# Editing a minibinder against an HTH asnC-type protein

The target was an HTH asnC-type domain-containing protein from Gemmatimonadota.

Target sequence: MLDAVDRRLLALLQADARLGYLELGEAVGLSGPAAYQRVRKLEESGVLTGYHAAVRPGAVGRPLVAFLRVVPAAAADLRRIEETWRAMPEVAECHLLTGTVGYLVKLRLGEIVELEGHLDALRRSGCAVTVEIAVATPFERGAVPVA

Starting minibinder sequence: SIELRIDVSDLTERDRAELLAFFEEAARSGGRGIDDGDEFAPLFRRLKPDDVEFLAEILASPGLVVFRWEDLSPSQLRAIGAFAAGFQRLEAAR

A model of the two together, with the target as the first chain:
């Protein structure tokens, strides 16, 4: 069960993962070593899943966001389709939804034509696909509220 | 089947005119007035006059435009990318 110190540490680390254990400890009223042990327990329990740099996609040539709504064919091998998306680095998210549509897949692209080969493969497997291109992304938020 | 969907119902006539004028100028000038630091600049600089005719048809639509993916040429896909980027510029100006 997460206590207030755990929640404060998660908030601090989500805001700046480069904070050292001395700094974290000072922020929550712990020594550096005690803060280390708390953070290690959060990592070991899987509450804290990792550390990543945030990158602006447009700065690295991927300013476009596309969404695919994929309804698999009745006989489709869903495991194979999911593994294909998992192996595509341009696929940022893959969700199976409760509505009438099967999957919602988010991709980051430099050009829309990059979808061509994958869409052809989905078509050959009998999937119905709707393609929508984002016309704005007012914000994206990686941080999870912990309070 | 594979469909690409573009919904322009939220664009006012003023928005549509501003976007079209921007695309026309970009195609005419090769995008020379666009800041090199603009992350979308490559999408606008590739526009050709025929692409602008296609964009004009999209912007003339009252709402939802649906394309079959197999009917779209690489040129039309290029134009759609520029459309999405142009919409971003319009949103940022608000």
């Amino acid at each position: 069960m997460l206590d207030a110190v755990d929640r404060r540490l998660l908030a601090l680390l989500q805001a700046d993962a480069r904070l050292g254990y001395l700094e974290l400890g000072e922020a929550v009223g712990l020594s550096g070593p005690a803060a280390y042990q708390r953070v290690r327990k959060l990592e070991e329990s899987g509450v804290l899943t990792g550390y990543h740099a945030a990158v602006r996609p447009g700065a690295v040539g991927r300013p476009l966001v596309a969404f695919l709504r994929v309804v698999p064919a009745a006989a489709a091998d869903l495991r194979r389709i999911e593994e294909t998306w998992r192996a595509m680095p341009e696929v940022a998210e893959c969700h199976l939804l409760t509505g009438t549509v099967g999957y919602l897949v988010k991709l980051r692209l430099g050009e829309i034509v990059e979808l061509e080969g994958h869409l052809d493969a989905l078509r050959r497997s009998g999937c119905a696909v709707t393609v929508e291109i984002a016309v704005a992304t007012p914000f994206e938020r990686g941080a999870v509220p912990v309070a | 089947s594979i469909e690409l969907r573009i919904d322009v119902s939220d664009l006012t006539e003023r928005d549509r005119a501003e976007l079209l004028a921007f695309f026309e100028e970009a195609a005419r000038s090769g995008g020379r007035g666009i800041d090199d630091g603009d992350e979308f600049a490559p999408l606008f600089r590739r526009l050709k006059p025929d692409d602008v005719e296609f964009l004009a048809e999209i912007l003339a639509s009252p709402g939802l435009v649906v394309f079959r993916w197999e009917d779209l040429s690489p040129s039309q896909l290029r134009a759609i990318g520029a459309f999405a980027a142009g919409f971003q510029r319009l949103e940022a100006a608000r």

Every structure and binding outcome here was computed, not measured.

## The fourth helix and a loop

In the first trial, incorporating A84L was predicted to reduce affinity. Ala84, in the binder's fourth helix, rested against target Ile133, and leucine did too. Binder Leu4 also reached Ile133, but backbone hydrogen bonds were lost between binder Ser1 and target Val129 and between binder Gln88 and target Val135. The larger side chain may have wedged the chains apart. The starting sequence remained the working design.

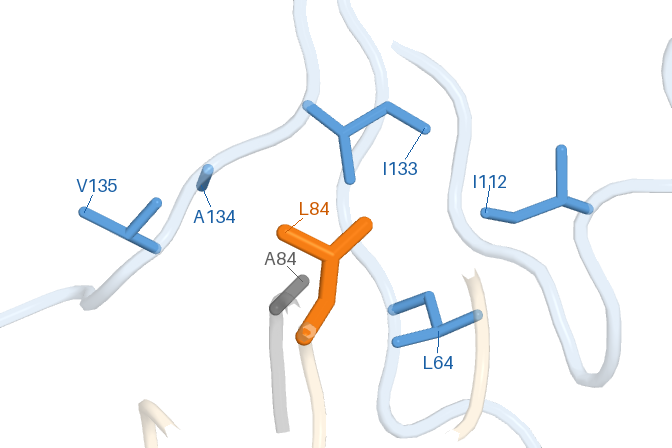
A84L near target Ile112, Ile133 and Val135, with the old side chain in gray, the new one in orange and target residues in blue. In every panel, a dashed line is a polar contact in that particular model; only those that persist from model to model count as bonds in the text.

The second trial gave reason to expect that E70K made binding neither stronger nor weaker. Neither glutamate nor lysine at this loop position kept a lasting contact with the target, which may explain why reversing the charge mattered so little. Binder Trp69 gained a hydrogen bond to target Glu116 without evident benefit, and the edit was not kept.

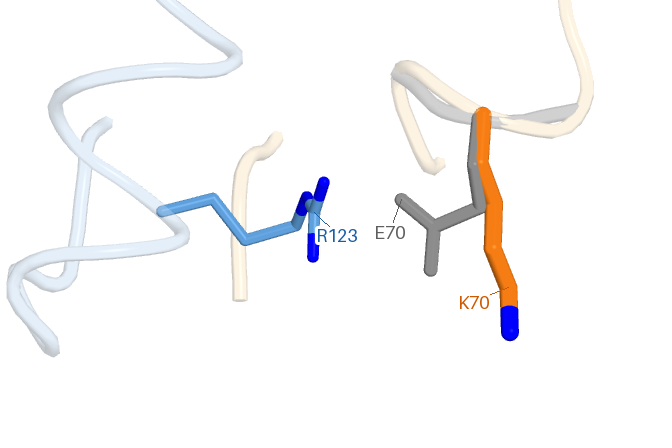
E70K, shown with target Arg123.

## The second and fourth helices

The third trial, E39D with F40D, was predicted to leave the binder holding the target just as tightly. Loop residue Asp39 kept the salt bridge to target Arg56 and the contact with Gly58, but lost glutamate's hydrogen bond to the target's Ala59 backbone. In the second helix, Asp40 gave up the contact that Phe40 had made with target Pro63. Elsewhere, binder Ala84 parted from target Ile133, while binder Trp69 bonded to target Glu116. The pair was tolerated despite its losses, but was not carried forward.

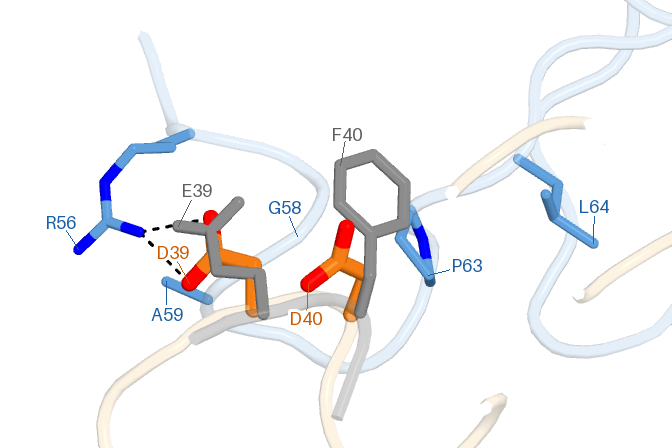
E39D and F40D with target Arg56, Gly58, Ala59 and Pro63.

For the fourth trial, the expectation was that I80L left binding unchanged. Ile80, in the fourth helix, lay against target Ile112, whereas the differently branched leucine only grazed it. That contact appeared to contribute little, and the working design kept isoleucine.

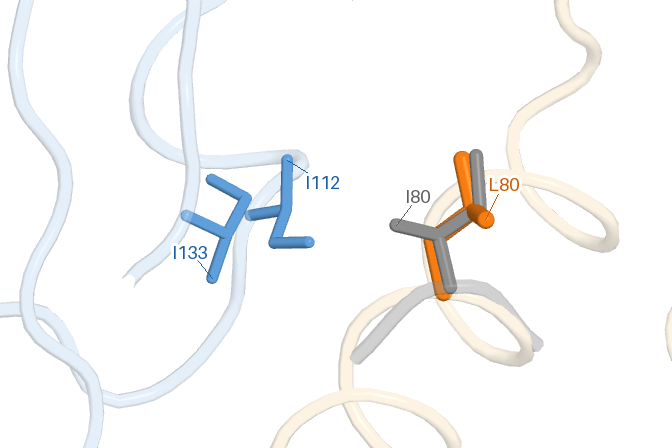
I80L beside target Ile112 and Ile133.

The fifth trial combined E70G and E91Q, and its computed classification was affinity-neutral. Binder position 70 again had no stable partner, and Gln91, in the fourth helix, lost glutamate's faint touch on target Ala136. The hydrogen bond from binder Trp69 to target Glu116 reappeared. Neither negative charge seemed necessary, and both edits were set aside.

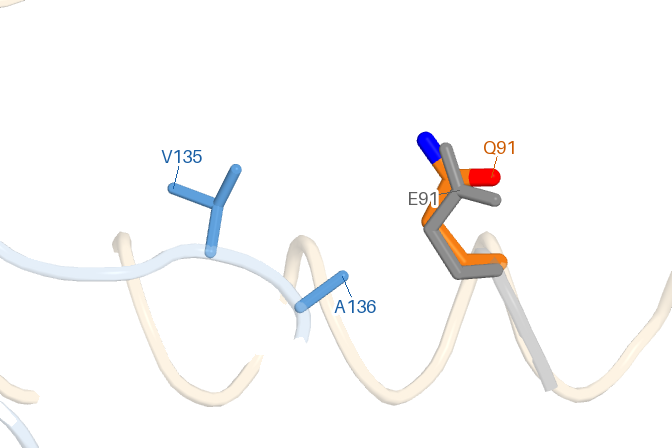
E91Q near target Val135 and Ala136.

In the sixth trial, I80M with Q88V left the binder's predicted hold looser than that of the working design. Met80 left target Ile112 and only brushed Ile133. In the same helix, Val88 preserved the backbone hydrogen bond and packing with target Val135 but lost glutamine's contact with Ala136. Target Ile133 also lost binder Ala84 and gained binder Leu4. Valine is short and generally a poor helix former, which may have contributed, but neither edit was tested alone. Both were dropped.

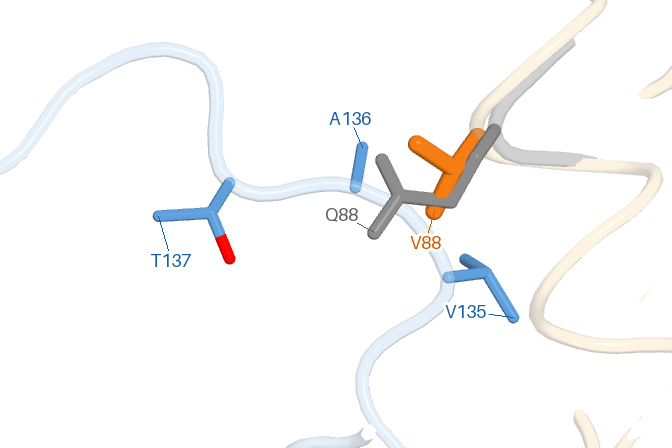
Q88V alongside target Val135, Ala136 and Thr137.

Incorporating F40N in the seventh trial was not predicted to alter affinity. The binder's phenyl ring had sat against target Pro63, which the smaller, polar asparagine scarcely reached. As in the third trial, the ring seemed dispensable in this sequence, but replacing it brought no gain, so Phe40 stayed.

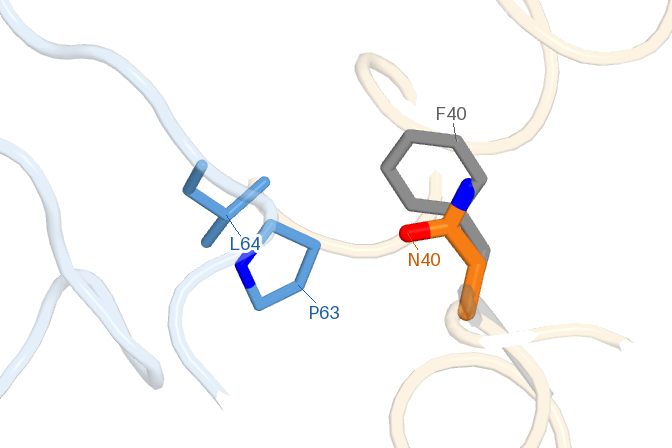
F40N next to target Pro63 and Leu64.

## The first strand

The eighth trial gave reason to expect that E3D with L4D made binding far weaker. In the working design, the backbone of Glu3 paired with target Val129 and Val131, and Leu4 leaned on Val131. The edited binder could not be placed reliably on the target, so its contacts were unknown. Aspartate forms strands poorly, and at position 4 it would set a charge against a hydrophobic surface. Either effect could have disrupted the pairing, and the edits were discarded without their effects being separated.

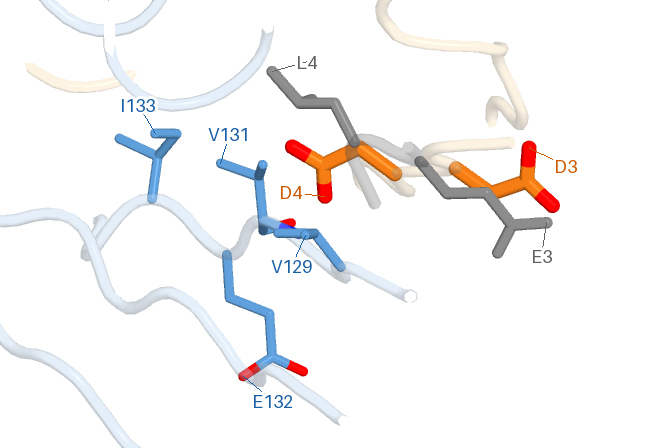
E3D and L4D with target Val129, Val131, Glu132 and Ile133.

In the ninth trial, R5H with R46L left the modelled binding about as tight as before. Like arginine, His5 lay against target Thr130 and made a backbone hydrogen bond with Val131. In the second helix, Leu46 lost the salt bridge to target Glu111 and found no other partner. Salt bridges exposed to water often add little, which may have been the case here. Neither edit was kept.

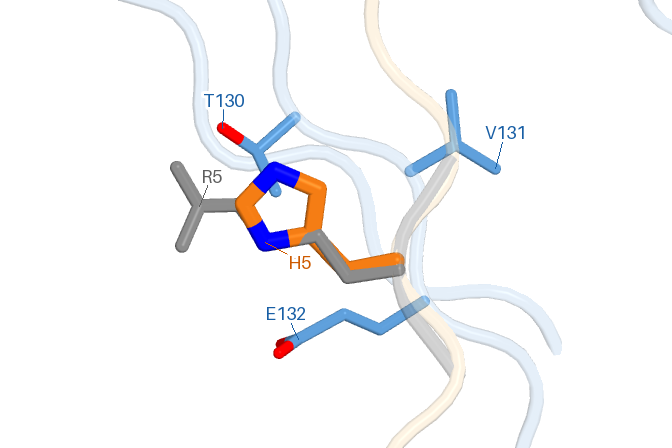
R5H with target Thr130, Val131 and Glu132.

The prediction for the tenth trial was that R5N with E91A left binding unchanged. Asn5 lost the packing on target Thr130 but retained the backbone bond to Val131, and Ala91 gave up a marginal contact with target Ala136. Together with the histidine result, this suggested that binder position 5 contributed mainly through its backbone. The working design stayed the same.

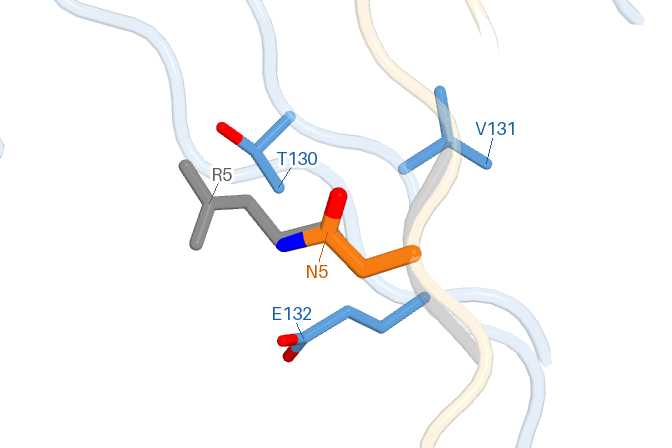
R5N beside target Thr130, Val131 and Glu132.

The eleventh trial, E3N, was computed to be affinity-neutral. Asn3 kept the backbone hydrogen bonds to target Val129 and Val131, which do not directly involve the side chain. Binder Arg5 gained a salt bridge to target Glu132 with no clear advantage, and the edit was not adopted.

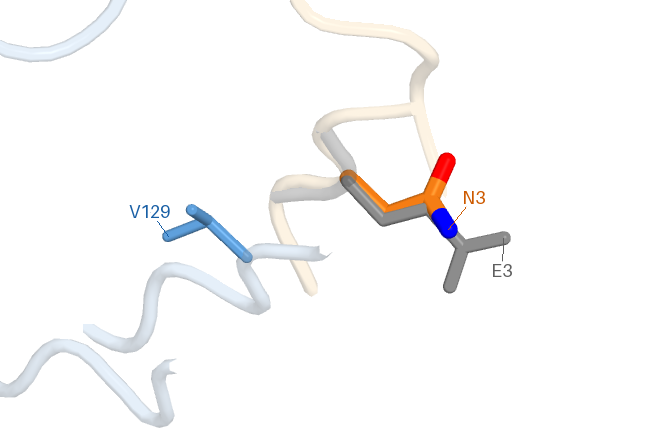
E3N opposite target Val129.

## The target's Pro63 loop and its strands

In the twelfth trial, F40L left the binder's predicted hold tighter than that of the working design. Leucine covered target Pro63 as phenylalanine had, while packing was lost between binder Glu39 and target Arg56 and between binder Ile80 and target Ile112. An aliphatic side chain is a reasonable partner for proline's nonpolar ring, but the contacts did not explain the gain. F40L entered the working design.

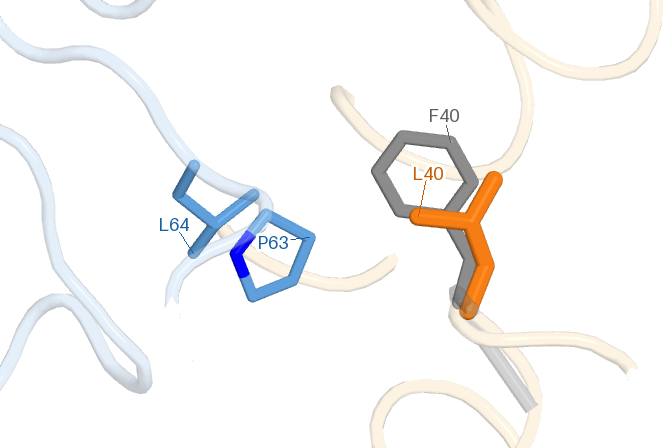
F40L with target Pro63 and Leu64.

Incorporating I2V and F87R in the thirteenth trial was predicted to boost affinity. In the first strand, the smaller Val2 kept isoleucine's contacts with target Leu119, Arg123 and Val129. In the fourth helix, Arg87 took over phenylalanine's packing on target Val135, presumably through its aliphatic stem. Binder Trp69 traded contact with target Val131 for Glu116, and binder Glu91 settled against target Ala136. These shifts suggested a subtly better fit, although neither edit could be credited alone. Both were carried forward.

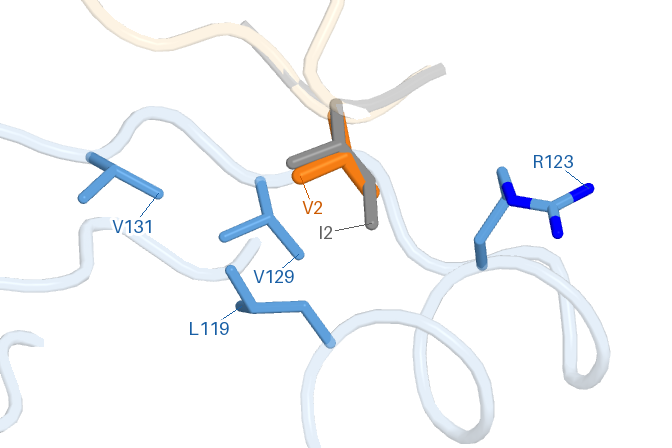
I2V among target Leu119, Arg123, Val129 and Val131.

The fourteenth trial gave reason to expect that L40F with Q88H made binding stronger. The restored Phe40 met target Pro63 as leucine had, and binder Glu39 lost its packing on target Ala59. His88 kept glutamine's backbone bond and packing with target Val135, while adding a hydrogen bond to the target's Ala134 backbone and contact with Ala136. Histidine's ring can both pack and donate a hydrogen bond, which would suit a strand edge. Since leucine had earlier outperformed phenylalanine, Q88H was the likelier source of the gain, though it was never tested alone. Both edits joined the working design.

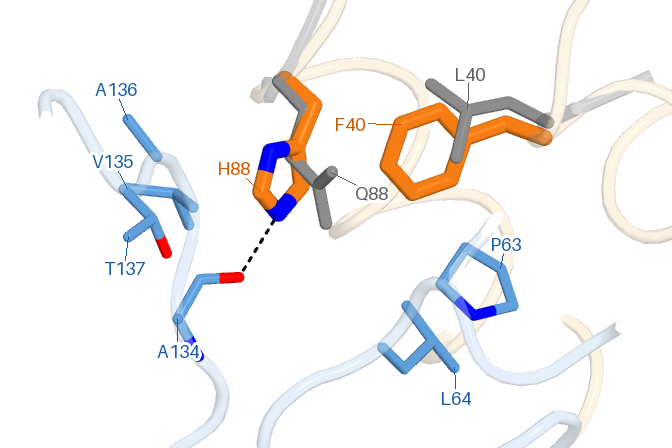
Q88H and L40F with target Pro63, Leu64, Ala134, Val135 and Ala136.

In the fifteenth trial, F40S was predicted to leave the binder attached less tightly. Serine hardly reached target Pro63, where phenylalanine had packed, although binder Glu39 regained contact with target Ala59. Lost packing was at best a partial explanation, because asparagine and aspartate had given up much the same contact without evident cost. The difference may have come from serine itself or from the edits acquired since. Phe40 was retained.

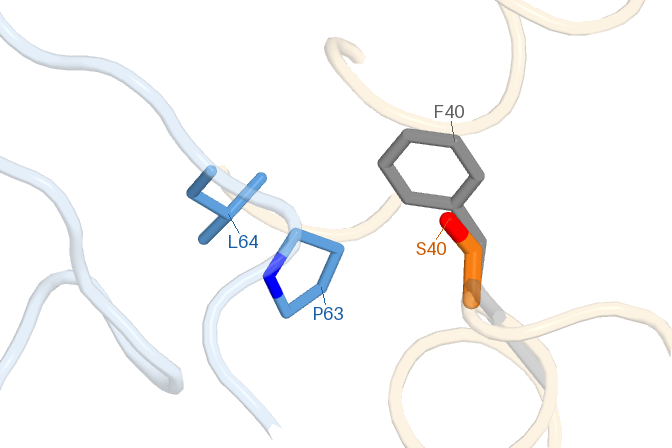
F40S near target Pro63 and Leu64.

For the sixteenth trial, the expectation was that E3L with L43M weakened binding. Leu3 preserved the backbone pairing with target Val129 and Val131. In the second helix, Met43 kept leucine's contact with target Leu64 and also reached Pro63, while binder Leu77 lost its contact with target Ile112. These modest shifts did not clearly explain the decline or show which edit caused it, and neither was kept.

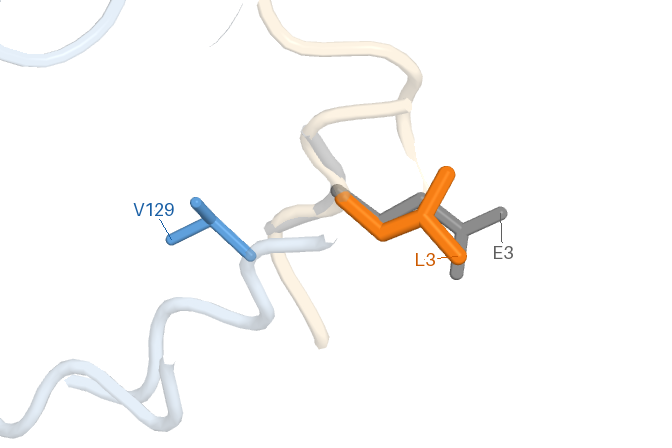
E3L beside target Val129.

## The whole interface

The best design was the one from the fourteenth trial. It carried I2V, F87R and Q88H, with position 40 back at phenylalanine. Its interface was modelled with confidence, and its predicted binding was far better than that of the starting design.

Final minibinder sequence: SVELRIDVSDLTERDRAELLAFFEEAARSGGRGIDDGDEFAPLFRRLKPDDVEFLAEILASPGLVVFRWEDLSPSQLRAIGAFAAGRHRLEAAR

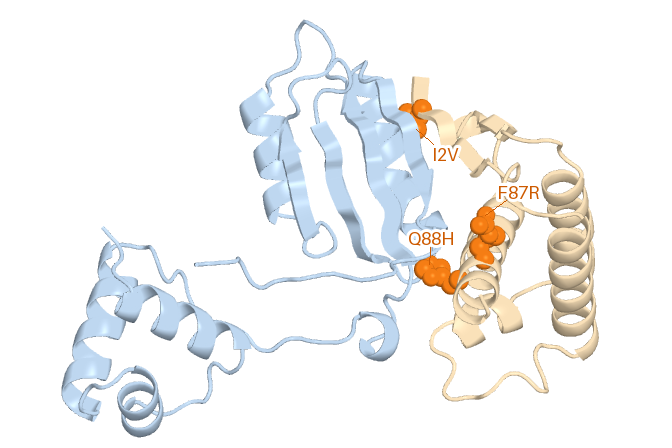
The final complex, with the target in pale blue, the binder in pale orange and the side chains changed by I2V, F87R and Q88H as orange spheres.

The predictions favored a binder whose first strand paired with target Val129 through Val131, with hydrophobic side chains at binder positions 2 and 4, here valine and leucine. Binder positions 3 and 5 accepted some other polar residues while their backbone bonds held. Along target Ile133 through Ala136, the favored combination was a small Ala84, a long Arg87 and a His88 able to pack and hydrogen bond at once. Binder Trp69 and Leu77, never edited, supplied nonpolar contact with the target helix bearing Ile112. At target Pro63 and Leu64, the better designs used leucine or phenylalanine at binder position 40 and leucine at 43. Binder positions 46, 70 and 91 appeared permissive.

The predictions argued against the bulk of leucine at 84, serine at 40, and the pairs I80M with Q88V and E3L with L43M. Most strongly, they disfavored aspartates placed together at positions 3 and 4 of the pairing strand.